Interviewer: The target is annotated as NAD(P)H-quinone oxidoreductase subunit I, chloroplastic, from Methanosarcinales, possibly just one domain of it. The binder is an antibody Fv, numbered sequentially along each chain.

Target sequence: MANQMSFKKVKVSEECVGCGVCETVCPVNNLLEDGAEFDPDRAKLAIKVTNGEAAVDEEVCLTCGTCTFNCPSGAVYAEYEPRAS

Starting Fv: VH: EVQLQESGPSLVKPSQTLSLTCSVTGDSISNRQWSWIRKFPGNKLEYMGYINPGGITAYHPSLKSRISITRDTSKNQHYLQLSSVTTEDTATYYCANLYFSYWGEGTLVTVSA VL: DIVLTQSPATLSVTPGDSVSLSCRASQSVFFVLHWYQQKSHESPRLLIKYASTRASGIPSRFSGSGSGTDFTLSINSVETEDFGMYFCQQNYPTPYTFGGGTKLEIK

Structure prediction before any mutation:
Amino acid sequence: MANQMSFKKVKVSEECVGCGVCETVCPVNNLLEDGAEFDPDRAKLAIKVTNGEAAVDEEVCLTCGTCTFNCPSGAVYAEYEPRAS
Amino acid sequence: EVQLQESGPSLVKPSQTLSLTCSVTGDSISNRQWSWIRKFPGNKLEYMGYINPGGITAYHPSLKSRISITRDTSKNQHYLQLSSVTTEDTATYYCANLYFSYWGEGTLVTVSA
Amino acid sequence: DIVLTQSPATLSVTPGDSVSLSCRASQSVFFVLHWYQQKSHESPRLLIKYASTRASGIPSRFSGSGSGTDFTLSINSVETEDFGMYFCQQNYPTPYTFGGGTKLEIK
């Protein structure tokens, strides 16, 4: 059953083509853009396309998986690990 | 202030193509992801699909063979086309941004012989 | 497809009452669930995004809670302008889906 694995982090494979879907659907990114307390000097997006490739900021990412479920090519995917006992 | 307005025919015959325009003011359509949603009689809402800033589209699987969402950035408009309509496509059609904080006024489209 | 089940279908209250509306998802949507209000002859209006964050301009009497599969919209001291339809919506996996709605009506 799915209980044996837990979501560790978001990964990006070499199949990424930089389409931007992950960046636009990310809840963290969208909440940052919406905030009146937005810090323009240090806005840290959880996932961003740079030079045609998606990159994840693990300090900001909440590991919700939204980007993985919405990536058209599957290049943005979830890494799982065995659930700690 | 971002504003959206739907336009197009209110009556479409079965088997024809439904074509709607969403006109956007107050922001460039290139900056956001834009969606189409419809509301059936009986208050049932259905997400139809979107177009993102890069021109990538995604569609509800039940509509994938009949739907097309396109845009014209020079007119700041995006468009819905739904082919082979039946009376089951009678609904109020809305355009909206991805998170539905901006909605158009909606346009009722009736499919009837 | 993720089915969102809203309950109750209809809630009849007197202005000043406090109410809670339920939305249950057939699978986890994490916190990627939003609440909308739609009054007769109007477009939907975003109330709560991402389970608990009020949208801009929404009165503090509206609040949201929950995660995973169970979500609640609370209205503290219902006002007369609050009567209408309430929908939950998820955009976690595609296809994005809406709940069937709860009608809030005057008793």

Where is the site?

Designer: It spans helical target residues, including T24, P27, N30, L31, D34, F69 and N70, and loop residues such as C19, L62 and C64. Every structure and outcome here is a model's prediction, untested by experiment.

Interviewer: The starting design is our incumbent. Would a variant with heavy-chain L98I and light-chain F30L and Y92V bind more weakly or more strongly?

Designer: Far more weakly, the prediction says. In the incumbent, L98 in CDR-H3 rests against target T24, and F30 in CDR-L1 against C64. Y92 in CDR-L3 covers target T66 and F69 and hydrogen-bonds to the C64 backbone. The variant has no reliable pose. Losing aromatic surface may matter, but no mutation can be singled out.

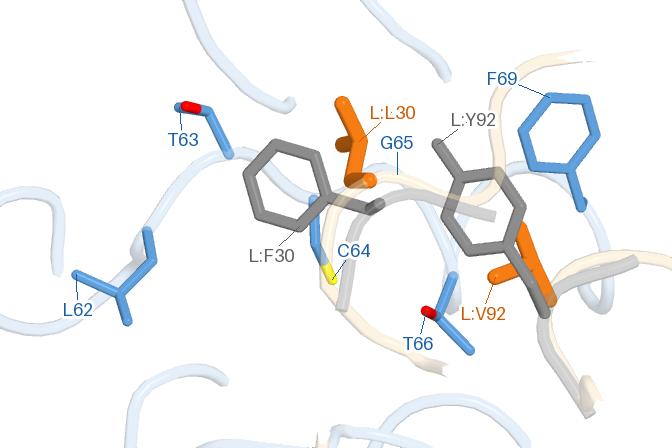
Light-chain Y92V and F30L near target C64, T66 and F69, with old side chains gray, new ones orange and target residues blue. The close-ups each come from a single predicted structure, whose polar contacts are dashed; the discussion ignores those that don't recur across predictions.

Interviewer: Is heavy-chain I56A with light-chain Y50I and Y92L a gain in affinity?

Designer: No, predicted affinity falls. I56 in CDR-H2 lies against target C19 and V21, and Y50 in CDR-L2 against P27 and L31. All the replacements, including the one at Y92, are smaller and might leave these surfaces uncovered, though the pose is too uncertain to tell.

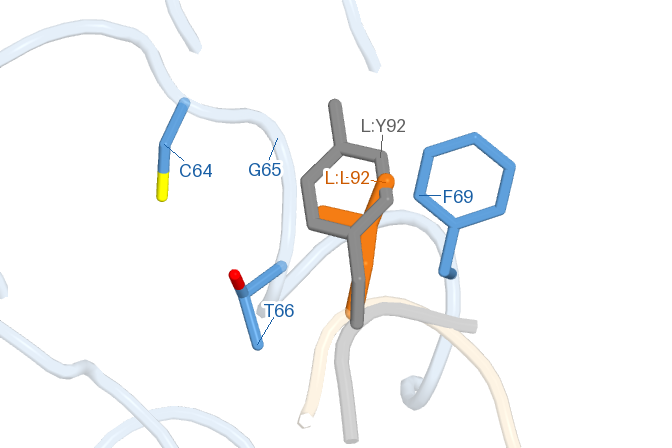
Light-chain Y92L beside target C64, G65, T66 and F69.

Interviewer: Relative to the incumbent, is light-chain Y96W tighter or looser?

Designer: Neither; predicted affinity is about the same. This CDR-L3 tyrosine hydrogen-bonds to target N70, whereas the larger tryptophan leans on V25. Light-chain T53 also picks up target L31. The new packing may offset the lost bond, and the incumbent stays.

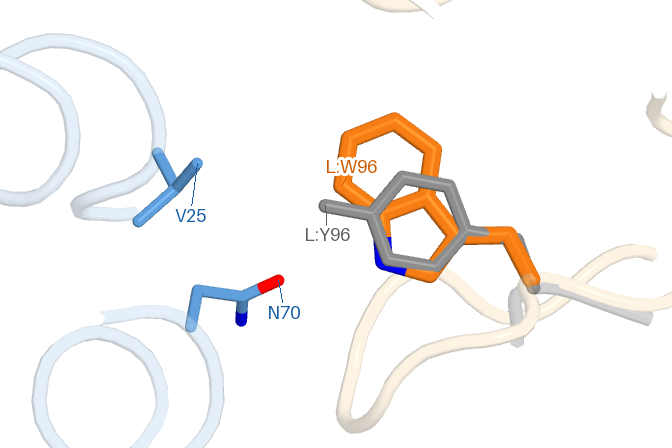
Light-chain Y96W with target V25 and N70.

Interviewer: Do heavy-chain Y50K and L98S with light-chain P93V disrupt association?

Designer: Yes, the model expects weaker association. Heavy-chain Y50 in CDR-H2 grazes target V21, L98 meets T24, and P93 in CDR-L3 sits against F69. Lysine and serine bring polar groups to packing positions, a plausible cost, but no dependable pose emerges to show it.

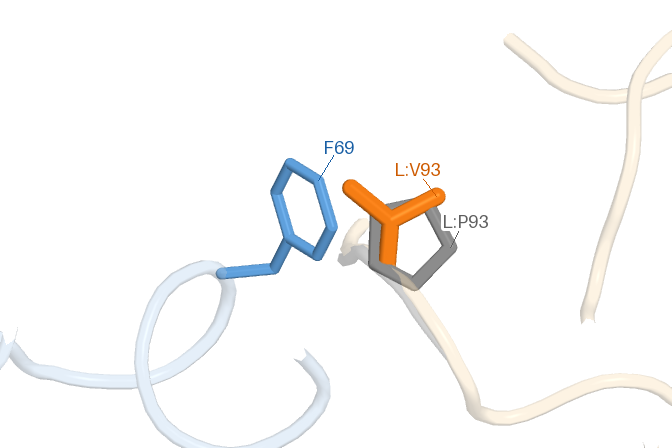
Light-chain P93V next to target F69.

Interviewer: Would heavy-chain Y99N bind more weakly or more strongly?

Designer: More strongly, by prediction, and it becomes the incumbent. The CDR-H3 tyrosine lies against target N30 and hydrogen-bonds to it and to the V25 backbone. Asparagine only brushes N30, while light-chain T53 gains contact with L31. These contacts don't readily explain the improvement; perhaps the smaller residue lets the Fv settle better.

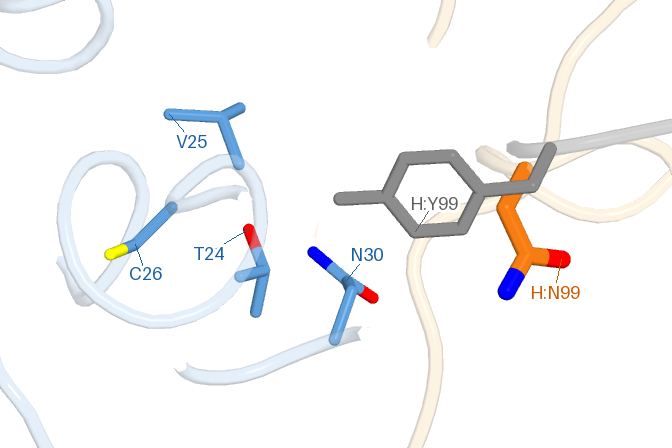
Heavy-chain Y99N among target T24, V25, C26 and N30.

Interviewer: Does affinity rise with heavy-chain L98T and light-chain T53I and Y92A?

Designer: No, predicted affinity drops sharply. The mutations shorten the side chain against target T24, alter the CDR-L2 contact with L31, and remove the ring spanning C64, T66 and F69. No trustworthy pose results. Losing Y92 is a recurring suspect, but never an isolated one.

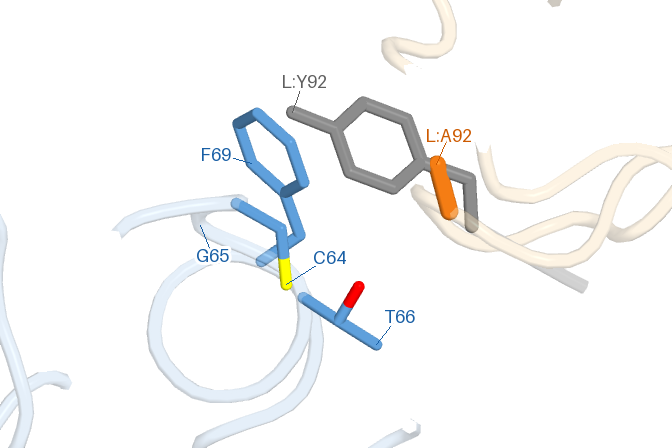
Light-chain Y92A facing target C64, G65, T66 and F69.

Interviewer: Is heavy-chain N52H a tighter or a looser binder?

Designer: Neither; it roughly matches the incumbent in the model, so it isn't kept. In CDR-H2, asparagine hydrogen-bonds to the backbone of target C19, while histidine lays its ring against that residue. It looks like an even trade.

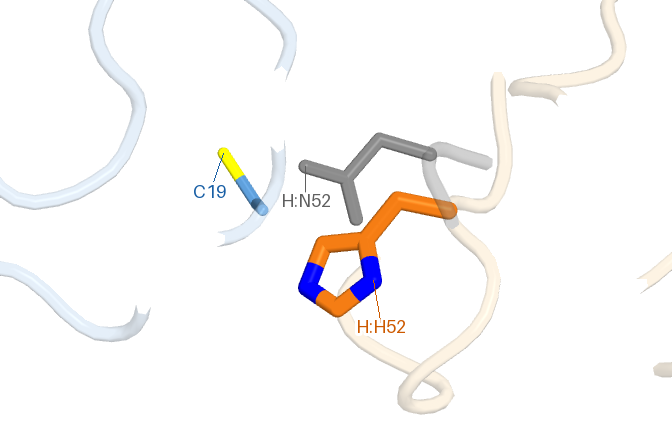
Heavy-chain N52H by target C19, with the old binder laid onto the new pose.

Interviewer: Does N52H together with heavy-chain F100K and light-chain P93Y disrupt association?

Designer: No, association is predicted to improve, and all three enter the incumbent. H52 now nestles against target G20, V21 and T24, hydrogen-bonding to T24 and the G20 backbone. In CDR-H3, F100 has no lasting target contact, but lysine forms a salt bridge with D34. Y93 takes over proline's contact with F69. Heavy-chain N99 gains a bond to the T24 backbone, while heavy-chain Q33 loses one to T24. Since histidine alone is neutral, the gain seems to need one or both companions.

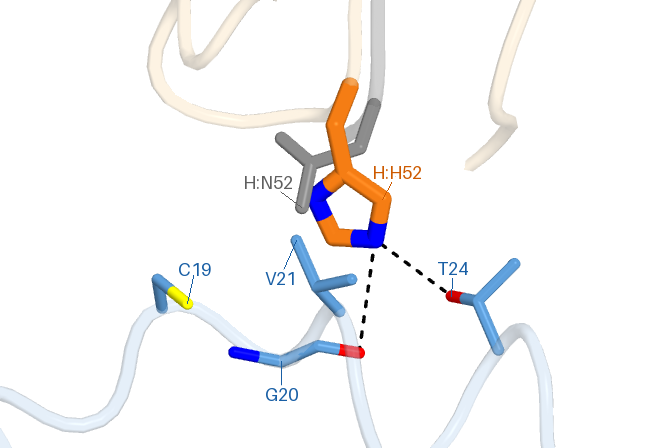
Heavy-chain N52H with target C19, G20, V21 and T24.

Interviewer: Would light-chain F30L, Y50R and T94R make binding weaker or stronger?

Designer: Much weaker, as modelled. F30 touches target C64, and Y50 now covers P27, N30 and L31, with a hydrogen bond to N30. T94 in CDR-L3 just skims F69 and N70. Long, charged arginines may suit these uncharged patches poorly, but the variant cannot be placed with confidence.

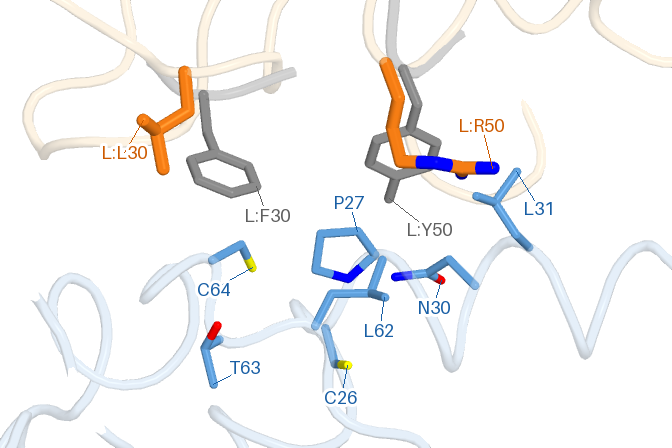
Light-chain Y50R and F30L near target P27, N30, L31 and C64, with the variant laid onto the earlier design's pose.

Interviewer: Is light-chain T53N a gain-of-affinity mutation?

Designer: No, computed affinity is essentially unchanged, and threonine stays. Both small polar side chains touch target L31. The salt bridge from heavy-chain K100 to target D34 disappears, which suggests it is not essential.

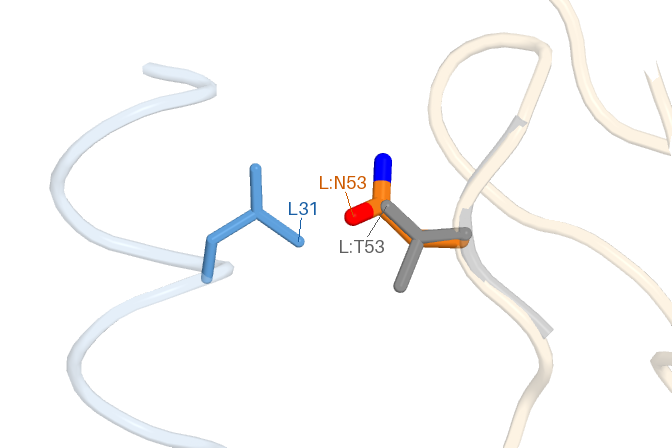
Light-chain T53N against target L31.

Interviewer: Is heavy-chain N99D with light-chain F31V and T53W tighter or looser?

Designer: Looser, according to the model. In the incumbent, N99 hydrogen-bonds to target N30 and the T24 backbone. Aspartate, lacking the amide's donor group, keeps only faint contact. F31 in CDR-L1 lies over target P27 and L62, which valine no longer holds, while W53 still meets L31. Heavy-chain H52 swaps its bond to T24 for one to the V21 backbone, and the K100 salt bridge goes. Any of these losses could contribute.

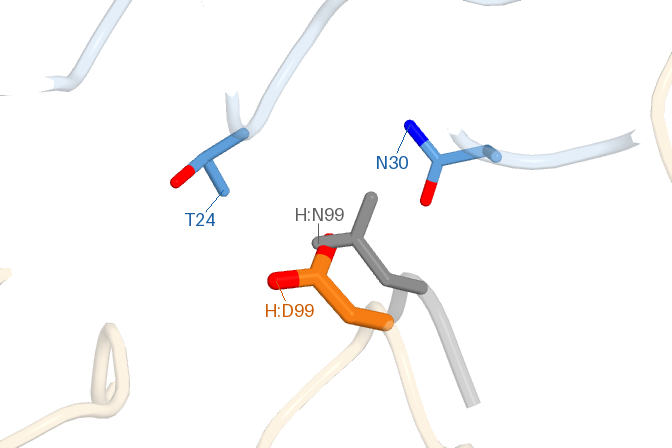
Heavy-chain N99D near target T24 and N30.

Interviewer: Does light-chain V32A disrupt association?

Designer: Yes, severely, the model predicts. This CDR-L1 valine only lightly touches target P27 and T66, and alanine makes no stable contact. So little lost contact doesn't explain so large an effect. Valine may brace the neighbouring binder loops.

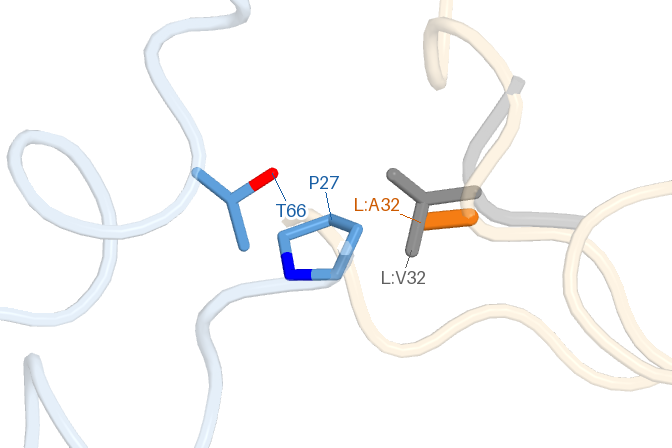
Light-chain V32A with target P27 and T66.

Interviewer: Would light-chain Y50N bind more weakly or more strongly?

Designer: Far more weakly, in the prediction. Tyrosine offers a broad face to target P27 and L31 and a hydrogen bond to N30; with asparagine, no convincing pose remains. This mutation stands alone, so the position clearly matters in the model. I infer a need for the ring and its reach, consistent with the isoleucine and arginine variants.

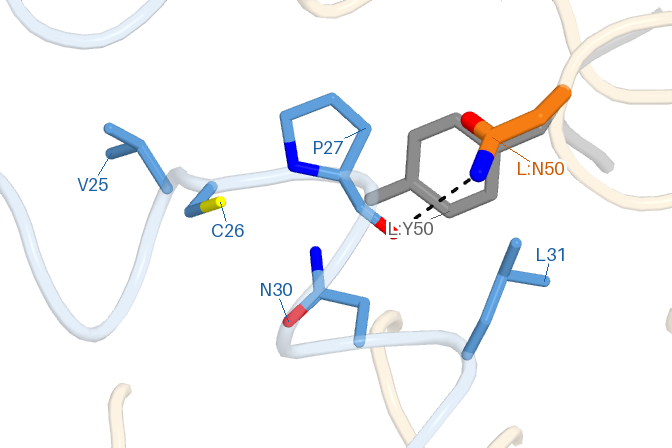
Light-chain Y50N beside target P27, N30 and L31.

Interviewer: Does heavy-chain Y50L with light-chain Y92F and Y96N improve affinity?

Designer: No, expected affinity declines. L50 loses tyrosine's slight contact with target V21 and N70. F92 preserves the packing, adds G65 and keeps its backbone bond to N70, but without the hydroxyl it loses the bond to C64. N96 gives up Y96's bond to N70. Heavy-chain H52 also loses its hold on T24 and its packing with G20, although Q33 regains a bond to T24. The cost may be shared.

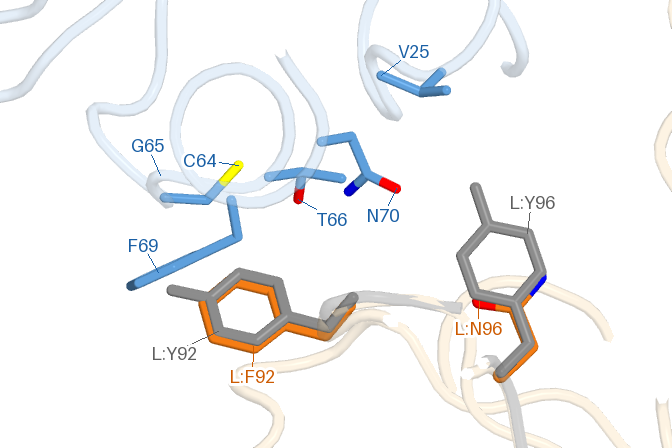
Light-chain Y92F and Y96N around target V25, C64, T66, F69 and N70.

Interviewer: Is heavy-chain Q33L and P53K with light-chain Y96W tighter or looser?

Designer: Tighter, by prediction, so it becomes the incumbent. In CDR-H1, leucine replaces glutamine against target T24, offering its methyl group a nonpolar neighbour. In CDR-H2, P53 hardly reaches target C19, whereas lysine lies along it and forms a salt bridge with E23. W96 now both contacts V25 and hydrogen-bonds to N70. Heavy-chain Y50 settles against V21, and the light-chain N91 backbone bonds to N70. Y96W alone is neutral in the starting design, and the credit here can't be divided.

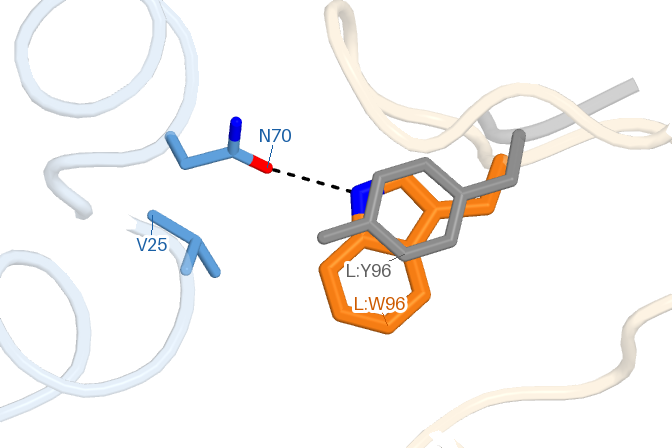
Light-chain Y96W with target V25 and N70.

Interviewer: Which design is best overall?

Designer: That last variant, predicted to bind far better than the start, with a confidently modelled interface. It carries heavy-chain Q33L, N52H, P53K, Y99N and F100K, and light-chain P93Y and Y96W.

Final Fv: VH: EVQLQESGPSLVKPSQTLSLTCSVTGDSISNRLWSWIRKFPGNKLEYMGYIHKGGITAYHPSLKSRISITRDTSKNQHYLQLSSVTTEDTATYYCANLNKSYWGEGTLVTVSA VL: DIVLTQSPATLSVTPGDSVSLSCRASQSVFFVLHWYQQKSHESPRLLIKYASTRASGIPSRFSGSGSGTDFTLSINSVETEDFGMYFCQQNYYTPWTFGGGTKLEIK

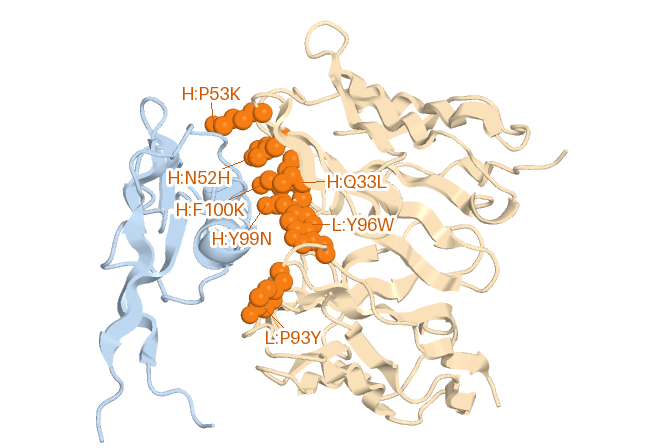
The whole final complex, with the target pale blue, the binder pale orange and side chains that differ from the start as orange spheres.

Interviewer: What does this target want from a binder?

Designer: The predictions favor light-chain aromatics: Y50 over target P27, N30 and L31, F31 over P27 and L62, F30 against C64, and Y92 across C64, T66 and F69. They also favor keeping V32. Y50 and V32 have the cleanest evidence, from single mutations.

On the heavy chain, they favor a small, neutral amide at 99, near target T24 and N30. Supported only in combination are heavy-chain L33 and H52 around T24, heavy-chain K53 toward E23, and light-chain Y93 and W96 at F69, V25 and N70. Heavy-chain K100 comes along, but its salt bridge is absent from the final model.

They argue against shrinking light-chain Y50 or V32 and, more tentatively, against replacing Y92, F30, F31 or heavy-chain L98, or putting an acid at heavy-chain 99.